# Mutating an antibody Fv against a Copia-like N-terminal domain protein

The target was the Retrotransposon Copia-like N-terminal domain-containing protein from Pyrus ussuriensis x Pyrus communis.

Target sequence: MSNLNKLDFTTLEVSGRNYLKWVQDVKLHLIAKNLHPTIEDETNNPVGRAEKSTAMIFIRRHIHDALQTEYLAEEDPRALWVALADHFDH

Starting Fv, numbered sequentially along each chain: VH: QVQLVQSGAEVKKPGASVKVSCKASGYTSTTFVIEWVRQAPRQGLEWMGEIKFSNGRTRLNQKFKDRVTMTRDTSTSTVYMELSSLRSEDTAVYYCARGSYNGAFDYWGQGTLVTVSS VL: DIVMTQTPLSLSVTPGQPASISCRSSQSLLHPFGITFLYWYLHKPGQPPQLLIYEARRNYSGVPDRFSGSGSGTDFTLKISRVEAEDVGVYYCMQGVQDPVTFGGGTKVEIK

This is the structural model for those sequences.
């Protein structure tokens, strides 16, 4: 297993053909940093602002530039996560 | 383009309340966050708290927790900050700002001067 | 609360000369994935504050390259390579690591 702290997995492609692999890679990295709650249902107490921003920056670094532009208005990591799932997950 | 337009200047007496509005336009999502920051005369910037527009959830600076209420009206895309039990030290310019995904405050309203005097 | 300490309190600069502003935090602003939650704002007279730098060293859109941020952990610097008349105002650093969000006390930059 290579260095889990590196940002070295493939960005989410516009086609979404790598969506399921990309989901697994993002979740692995967020879990390793105790940031998985940032993409979970926020009906309970939300995580802190730094945690949300960290997850958001990380996720945006790992999506194609065209997708970053399409989802530019999303300001919350859970909202972005759900939006991508609605688009690419069956 | 994102724009934040605030309500006009207010003069209040000690013990009163003030409610400042911040109307947002140019948004395509309801998940944005509005931050509130004030600046008293000859002083620096002080964060008061934030409200998430989509669900009305707030995070407040404990300094103001008992005196500040933040609400939103989804039908008018407007956020409100109400500060109660006003004191002379509450005289300040009150700003709303957009909290961006990276934690920056990247768009600011024009500011609302609130003067508390007897 | 994280205390943000800026130096100097004021700076008088000859046009075209460099300026350097220091900001120190009482705790590290580093977060996972190498992300540093340090921001710089300029508050010009008669205008609301404007964002200059985020993530300690990234210029916000439209901010000229003469502005640059550096530093890590607890020590940060904003540099203006050549100060212009439009750069006059009060500069603030801000941390976004934990609530409450806190600002430095400000550094007033003037043209001499």
């Amino acid at each position: 297993m290579s260095n889990l702290n590196k940002l070295d997995f493939t960005t989410l492609e516009v086609s979404g053909r790598n969506y399921l692999k990309w989901v697994q890679d993002v979740k692995l990295h967020l879990i390793a940093k105790n940031l998985h709650p940032t993409i979970e249902d926020e009906t309970n107490n939300p995580v802190g602002r730094a945690e949300k921003s960290t997850a958001m920056i990380f996720i945006r670094r790992h999506i194609h530039d065209a997708l970053q532009t399409e989802y530019l208005a999303e300001e919350d990591p859970r909202a972005l996560w759900v939006a991508l799932a609605d688009h690419f997950d069956h | 383009q994102v724009q934040l337009v605030q309500s006009g200047a207010e003069v209040k007496k000690p013990g009163a309340s003030v409610k400042v509005s911040c109307k947002a336009s140019g948004y395509t999502s309801t998940t944005f966050v509005i931050e509130w920051v004030r600046q008293a005369p000859r002083q620096g910037l002080e964060w008061m708290g934030e409200i998430k527009f989509s669900n009305g959830r707030t995070r407040l600076n404990q300094k103001f927790k008992d005196r500040v209420t933040m609400t939103r009206d989804t039908s008018t895309s407007t956020v409100y900050m109400e500060l109660s039990s006003l004191r002379s030290e509450d005289t300040a310019v009150y700003y709303c700002a957009r909290g961006s995904y990276n934690g920056a405050f990247d768009y600011w309203g024009q500011g609302t001067l609130v003067t508390v005097s007897s | 609360d994280i205390v943000m300490t800026q130096t100097p309190l004021s700076l008088s600069v000859t046009p075209g000369q460099p300026a350097s502003i220091s900001c120190r935090s009482s705790q590290s602003l580093l977060h996972p994935f190498g992300i540093t939650f340090l921001y710089w704002y300029l508050h010009k007279p008669g205008q609301p504050p404007q964002l200059l730098i985020y993530e300690a060293r990234r210029n916000y859109s439209g901010v000229p390259d003469r502005f640059s941020g550096s530093g890590s952990g607890t020590d940060f610097t904003l540099k203006i390579s050549r100060v212009e008349a439009e750069d006059v105002g009060v500069y603030y650093c801000m941390q976004g690591v934990q609530d409450p969000v806190t600002f430095g006390g400000g550094t007033k930059v003037e043209i001499k």

All structures and effects on binding were predicted by computer, and none was measured.

## Round 1: VL R58I

With VL R58I, the predicted interaction was undisturbed, so the starting design stayed. This CDR-L2 arginine had sat near target R61, while isoleucine made no lasting contact. Separating two positive charges brought no evident gain, which suggests that their repulsion was mild.

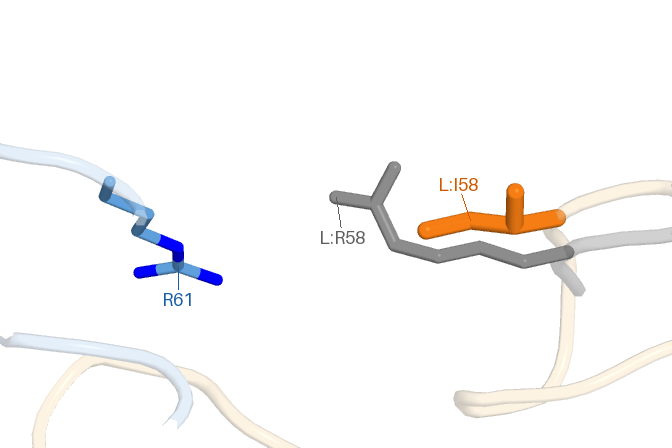
VL R58I with target R61, showing the old side chain in gray, the new one in orange and target residues in blue. These views use one predicted model apiece and draw its polar contacts as dashes; the text follows the consensus of the predictions, so the two can differ.

## Round 2: VH T31V/F105M

For VH T31V/F105M, modelled binding remained level with the best design so far. In CDR-H1, valine replaced a hydrogen bond to the target E75 backbone with packing against target D76. In CDR-H3, methionine gave up a glancing contact with target R49. Neither mutation was kept.

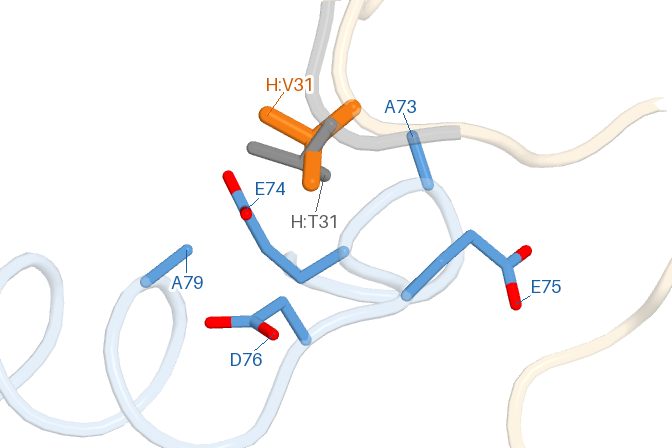
VH T31V with target A73, E74, E75, D76 and A79.

## Round 3: VL F37L/V101L

The VL F37L/V101L variant was expected to bind about as well as the best design so far, and was set aside. The CDR-L1 phenylalanine had covered target A50, S53 and T54, whereas the smaller leucine reached only A50. In CDR-L3, leucine lay against target R49 as valine had.

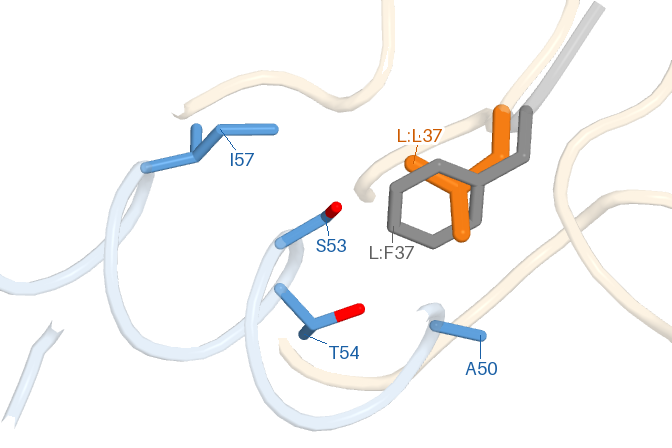
VL F37L with target A50, S53, T54 and I57.

## Round 4: VL H31S

VL H31S was worth a look because it didn't move predicted binding. Serine lost this CDR-L1 histidine's packing against target A50 and T54 but still hydrogen-bonded to T54. The ring therefore seemed dispensable, although the design retained it.

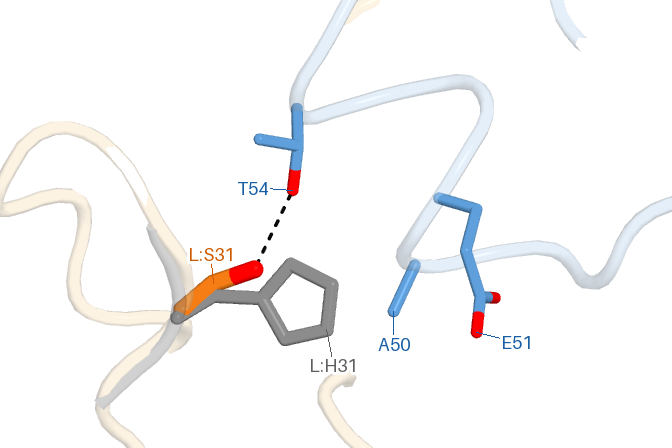
VL H31S with target A50, E51 and T54.

## Round 5: VH R59A

With VH R59A, predicted binding went up, and the mutation was carried forward. This CDR-H2 arginine had hydrogen-bonded to the target V47 backbone, while alanine had no stable partner.

Elsewhere, VL D99 gained a salt bridge to target R49 as VH E35 lost one. VL V97 formed a backbone hydrogen bond with target A50, and VL F37 reached target I57. VH T31 lost its bond to target E75, and VH K52 no longer sat near target K52. Removing the long, positive side chain may have let the Fv settle more favorably around target R49.

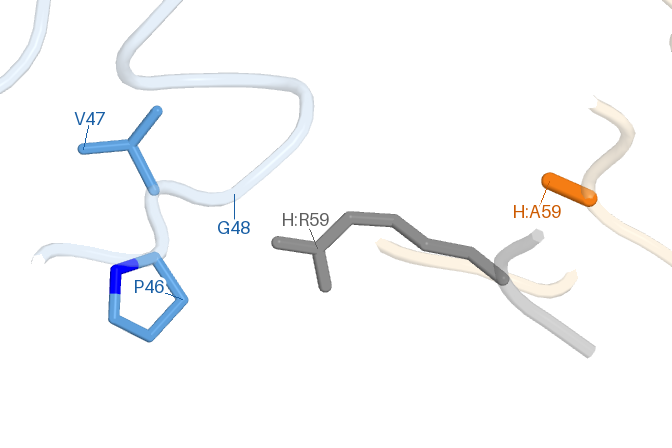
VH R59A with target P46, V47 and G48.

## Round 6: VL F37H

Due to VL F37H, the modelled interaction was reinforced, and the mutation joined VH R59A. Phenylalanine had rested against target A50, S53, T54 and I57. Histidine kept only S53 and T54 but added a hydrogen bond to T54.

A polar ring probably suited these hydroxyl-bearing helix residues. Leucine, which cannot make that bond, had brought no gain in an earlier double mutant. Further away, VH T31 bonded to target E74, and VH K52 bridged to target E42 while again approaching target K52.

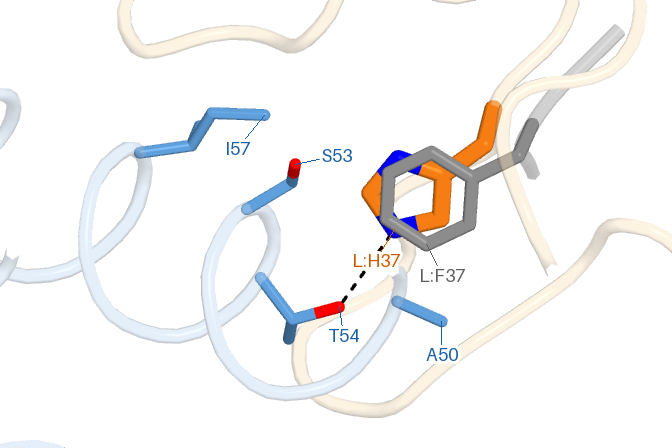
VL F37H with target A50, S53, T54 and I57.

## Round 7: VL V97L

For VL V97L, computed binding was essentially unchanged from the best design so far. The CDR-L3 valine had both packing and a backbone hydrogen bond with target A50, which leucine only grazed. New contacts from VL H31 to target E51 and T54 may have compensated. Valine stayed.

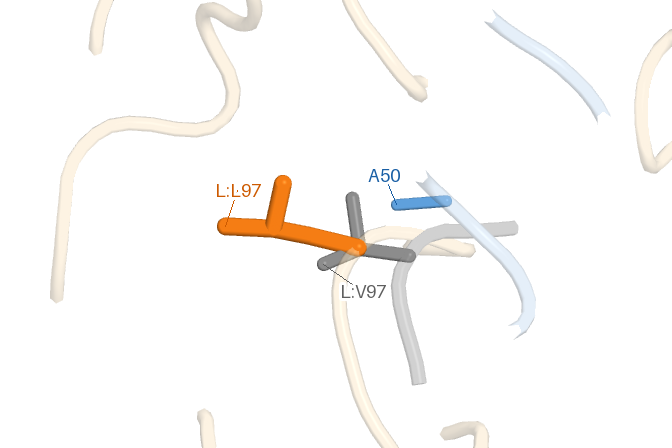
VL V97L with target A50.

## Round 8: VL V97A

The VL V97A variant was predicted to match the best design so far, and was not adopted. Alanine also lost the backbone bond and only brushed target A50, this time without new VL H31 contacts. Since larger and smaller side chains both passed, valine's contacts probably mattered little.

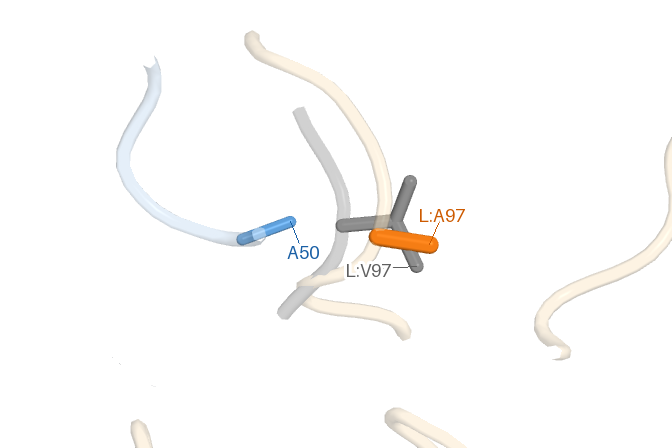
VL V97A with target A50.

## Round 9: VH N55S/R57L

VH N55S/R57L deserved a look because it left modelled binding about where it was. In CDR-H2, position 55 had no regular target contact with either side chain, while leucine at 57 removed a salt bridge to target E42. That bridge appeared nonessential, and the pair was dropped.

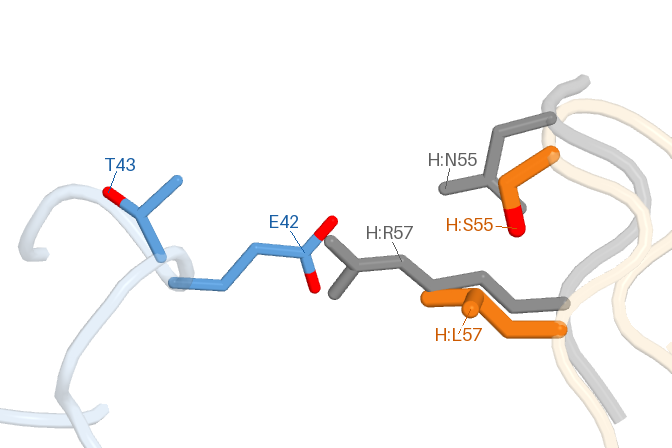
VH N55S/R57L with target E42 and T43.

## Round 10: VH S100A

With VH S100A, predicted binding stayed put. Neither serine nor alanine at this CDR-H3 position engaged the target consistently, so the hydroxyl presumably contributed little. Serine remained.

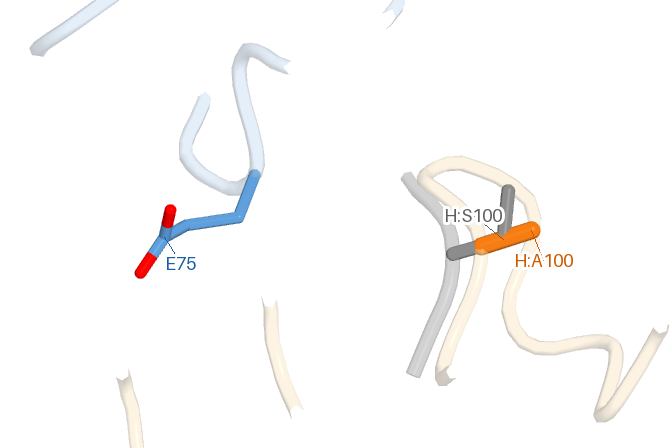
VH S100A with target E75.

## Round 11: VL E55Q/D99E

After VL E55Q/D99E, the computed interaction was undisturbed, and the pair was not kept. In CDR-L2, glutamine still leaned on target I57 but lost the salt bridge to target R61. In CDR-L3, glutamate lay against target R49 without aspartate's salt bridge. New hydrogen bonds, from the VH Y101 backbone to target S53 and from VL H31 to target T54, may have offset those losses.

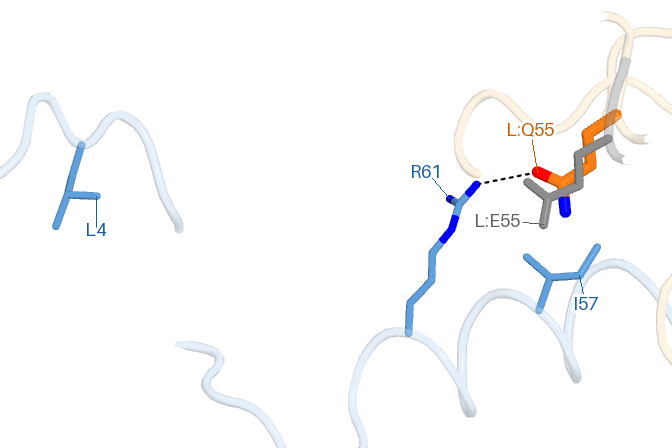
VL E55Q with target L4, I57 and R61.

## Round 12: VL R57S

For VL R57S, predicted binding held level with the best design so far. Shortening this CDR-L2 side chain removed its packing against target L4. On the other chain, VH R57 lost its bridge to target E42. Neither loss seemed costly, but with nothing gained, arginine stayed.

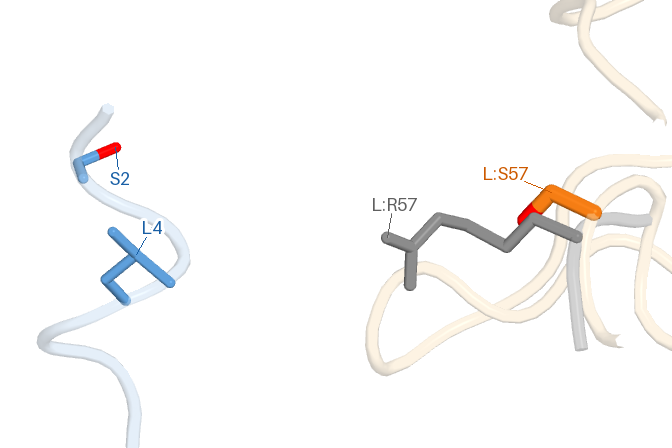
VL R57S with target S2 and L4.

## Round 13: VL E55F

The VL E55F variant was expected to bind far less tightly than the best design so far, and was rejected. Phenylalanine preserved contact with target I57 but lost the bridge to target R61. VL I35 also stopped packing against target R61, as did VL H37 against target T54.

The missing charge alone was an unlikely explanation, since glutamine had been tolerated here, albeit alongside VL D99E. More plausibly, a bulky, nonpolar ring fitted poorly beside the charged target R61 and disturbed nearby packing.

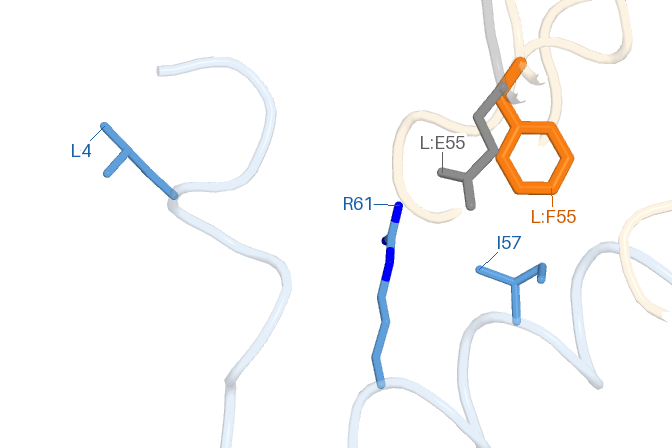
VL E55F with target L4, I57 and R61.

## Round 14: VL R58S

VL R58S merited a look because it didn't shift computed binding. By now this arginine hydrogen-bonded to target N5 while still sitting near target R61, and serine did neither. As with isoleucine, the position seemed permissive, and the mutation was left out.

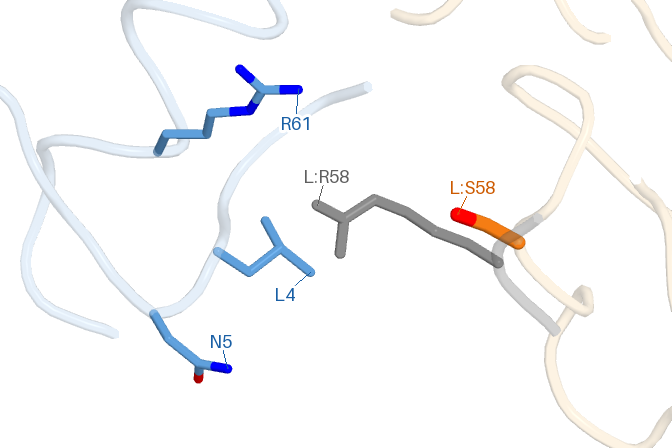
VL R58S with target L4, N5 and R61.

## Round 15: VL R57N

With VL R57N, modelled binding stayed put, so arginine again remained. Asparagine lost contact with target L4 just as serine had, supporting the idea that this contact added little.

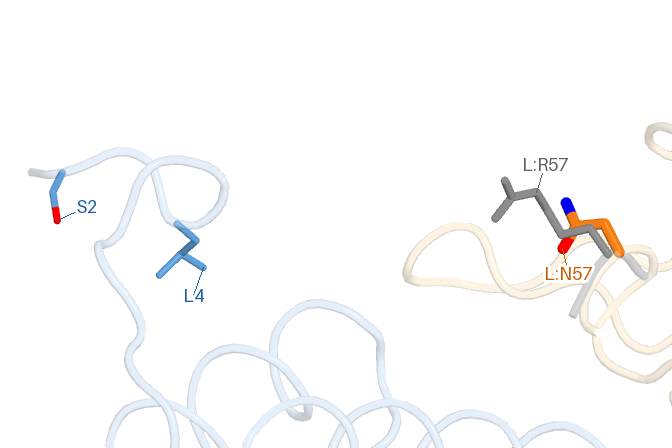
VL R57N with target S2 and L4.

## Round 16: VH K52R/VL V101P

Due to VH K52R/VL V101P, the predicted interaction was strengthened, and both mutations were kept. In CDR-H2, lysine had bridged to target E42 and D76. Arginine kept only the D76 bridge, added packing against that residue and remained near target K52. In CDR-L3, proline merely skimmed target R49, where valine had packed.

Meanwhile, VH E50 gained packing against target R49, VL H31 contacted target E51 and bonded to T54, and VH T31 lost its bond to target E74. Arginine's broad charged group may have suited target D76, or proline may have usefully stiffened its loop. Neither was tried alone, so the credit belonged to the pair.

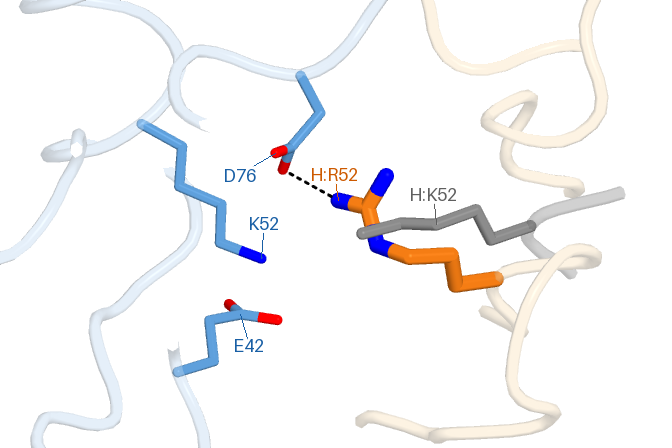
VH K52R with target E42, K52 and D76.

## The resulting design: VH K52R/R59A and VL F37H/V101P

The best design overall carried these four mutations. It was predicted to bind far better than the start, with a confidently modelled interface.

Final sequence: VH: QVQLVQSGAEVKKPGASVKVSCKASGYTSTTFVIEWVRQAPRQGLEWMGEIRFSNGRTALNQKFKDRVTMTRDTSTSTVYMELSSLRSEDTAVYYCARGSYNGAFDYWGQGTLVTVSS VL: DIVMTQTPLSLSVTPGQPASISCRSSQSLLHPFGITHLYWYLHKPGQPPQLLIYEARRNYSGVPDRFSGSGSGTDFTLKISRVEAEDVGVYYCMQGVQDPPTFGGGTKVEIK

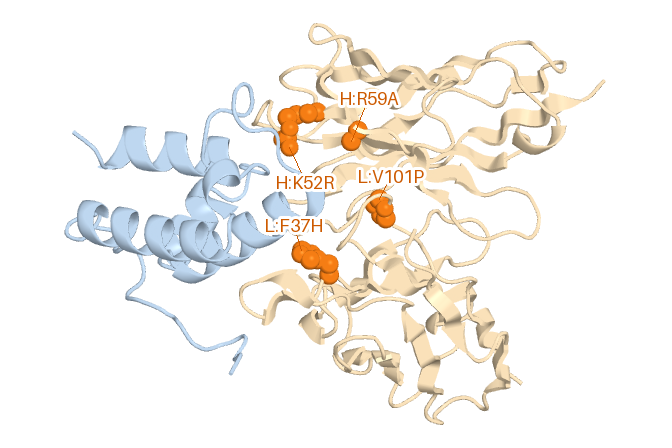
The whole final complex, with the target in pale blue, the Fv in pale orange and the mutated side chains as orange spheres.

## What this target wants from a binder

The predictions favored a mix of polar and nonpolar side chains along the target helix containing S53, T54 and I57. A hydrogen-bonding histidine at VL 37 gave the most readily explained gain. Nearby, VL P32, F33 and I35 and VH Y101 and N102 supplied much of the packing, with VL F33 against a patch including target L30, L35 and F58. Those packing residues were never mutated, so their importance was inferred from contacts alone.

The favored design also matched the target's charges. VH E35, VH E50 and VL D99 surrounded target R49, while VH R98 paired with target E75 and VH R52 with target D76. The predictions preferred a small alanine to arginine at VH 59, and favored arginine at VH 52 together with proline at VL 101.

The main thing to avoid was a bulky aromatic at VL 55, where glutamate or, in a double mutant, glutamine served. The mutations at VL 57, 58 and 97 and VH 100 offered no predicted benefit, even when they removed a like charge from beside target R61.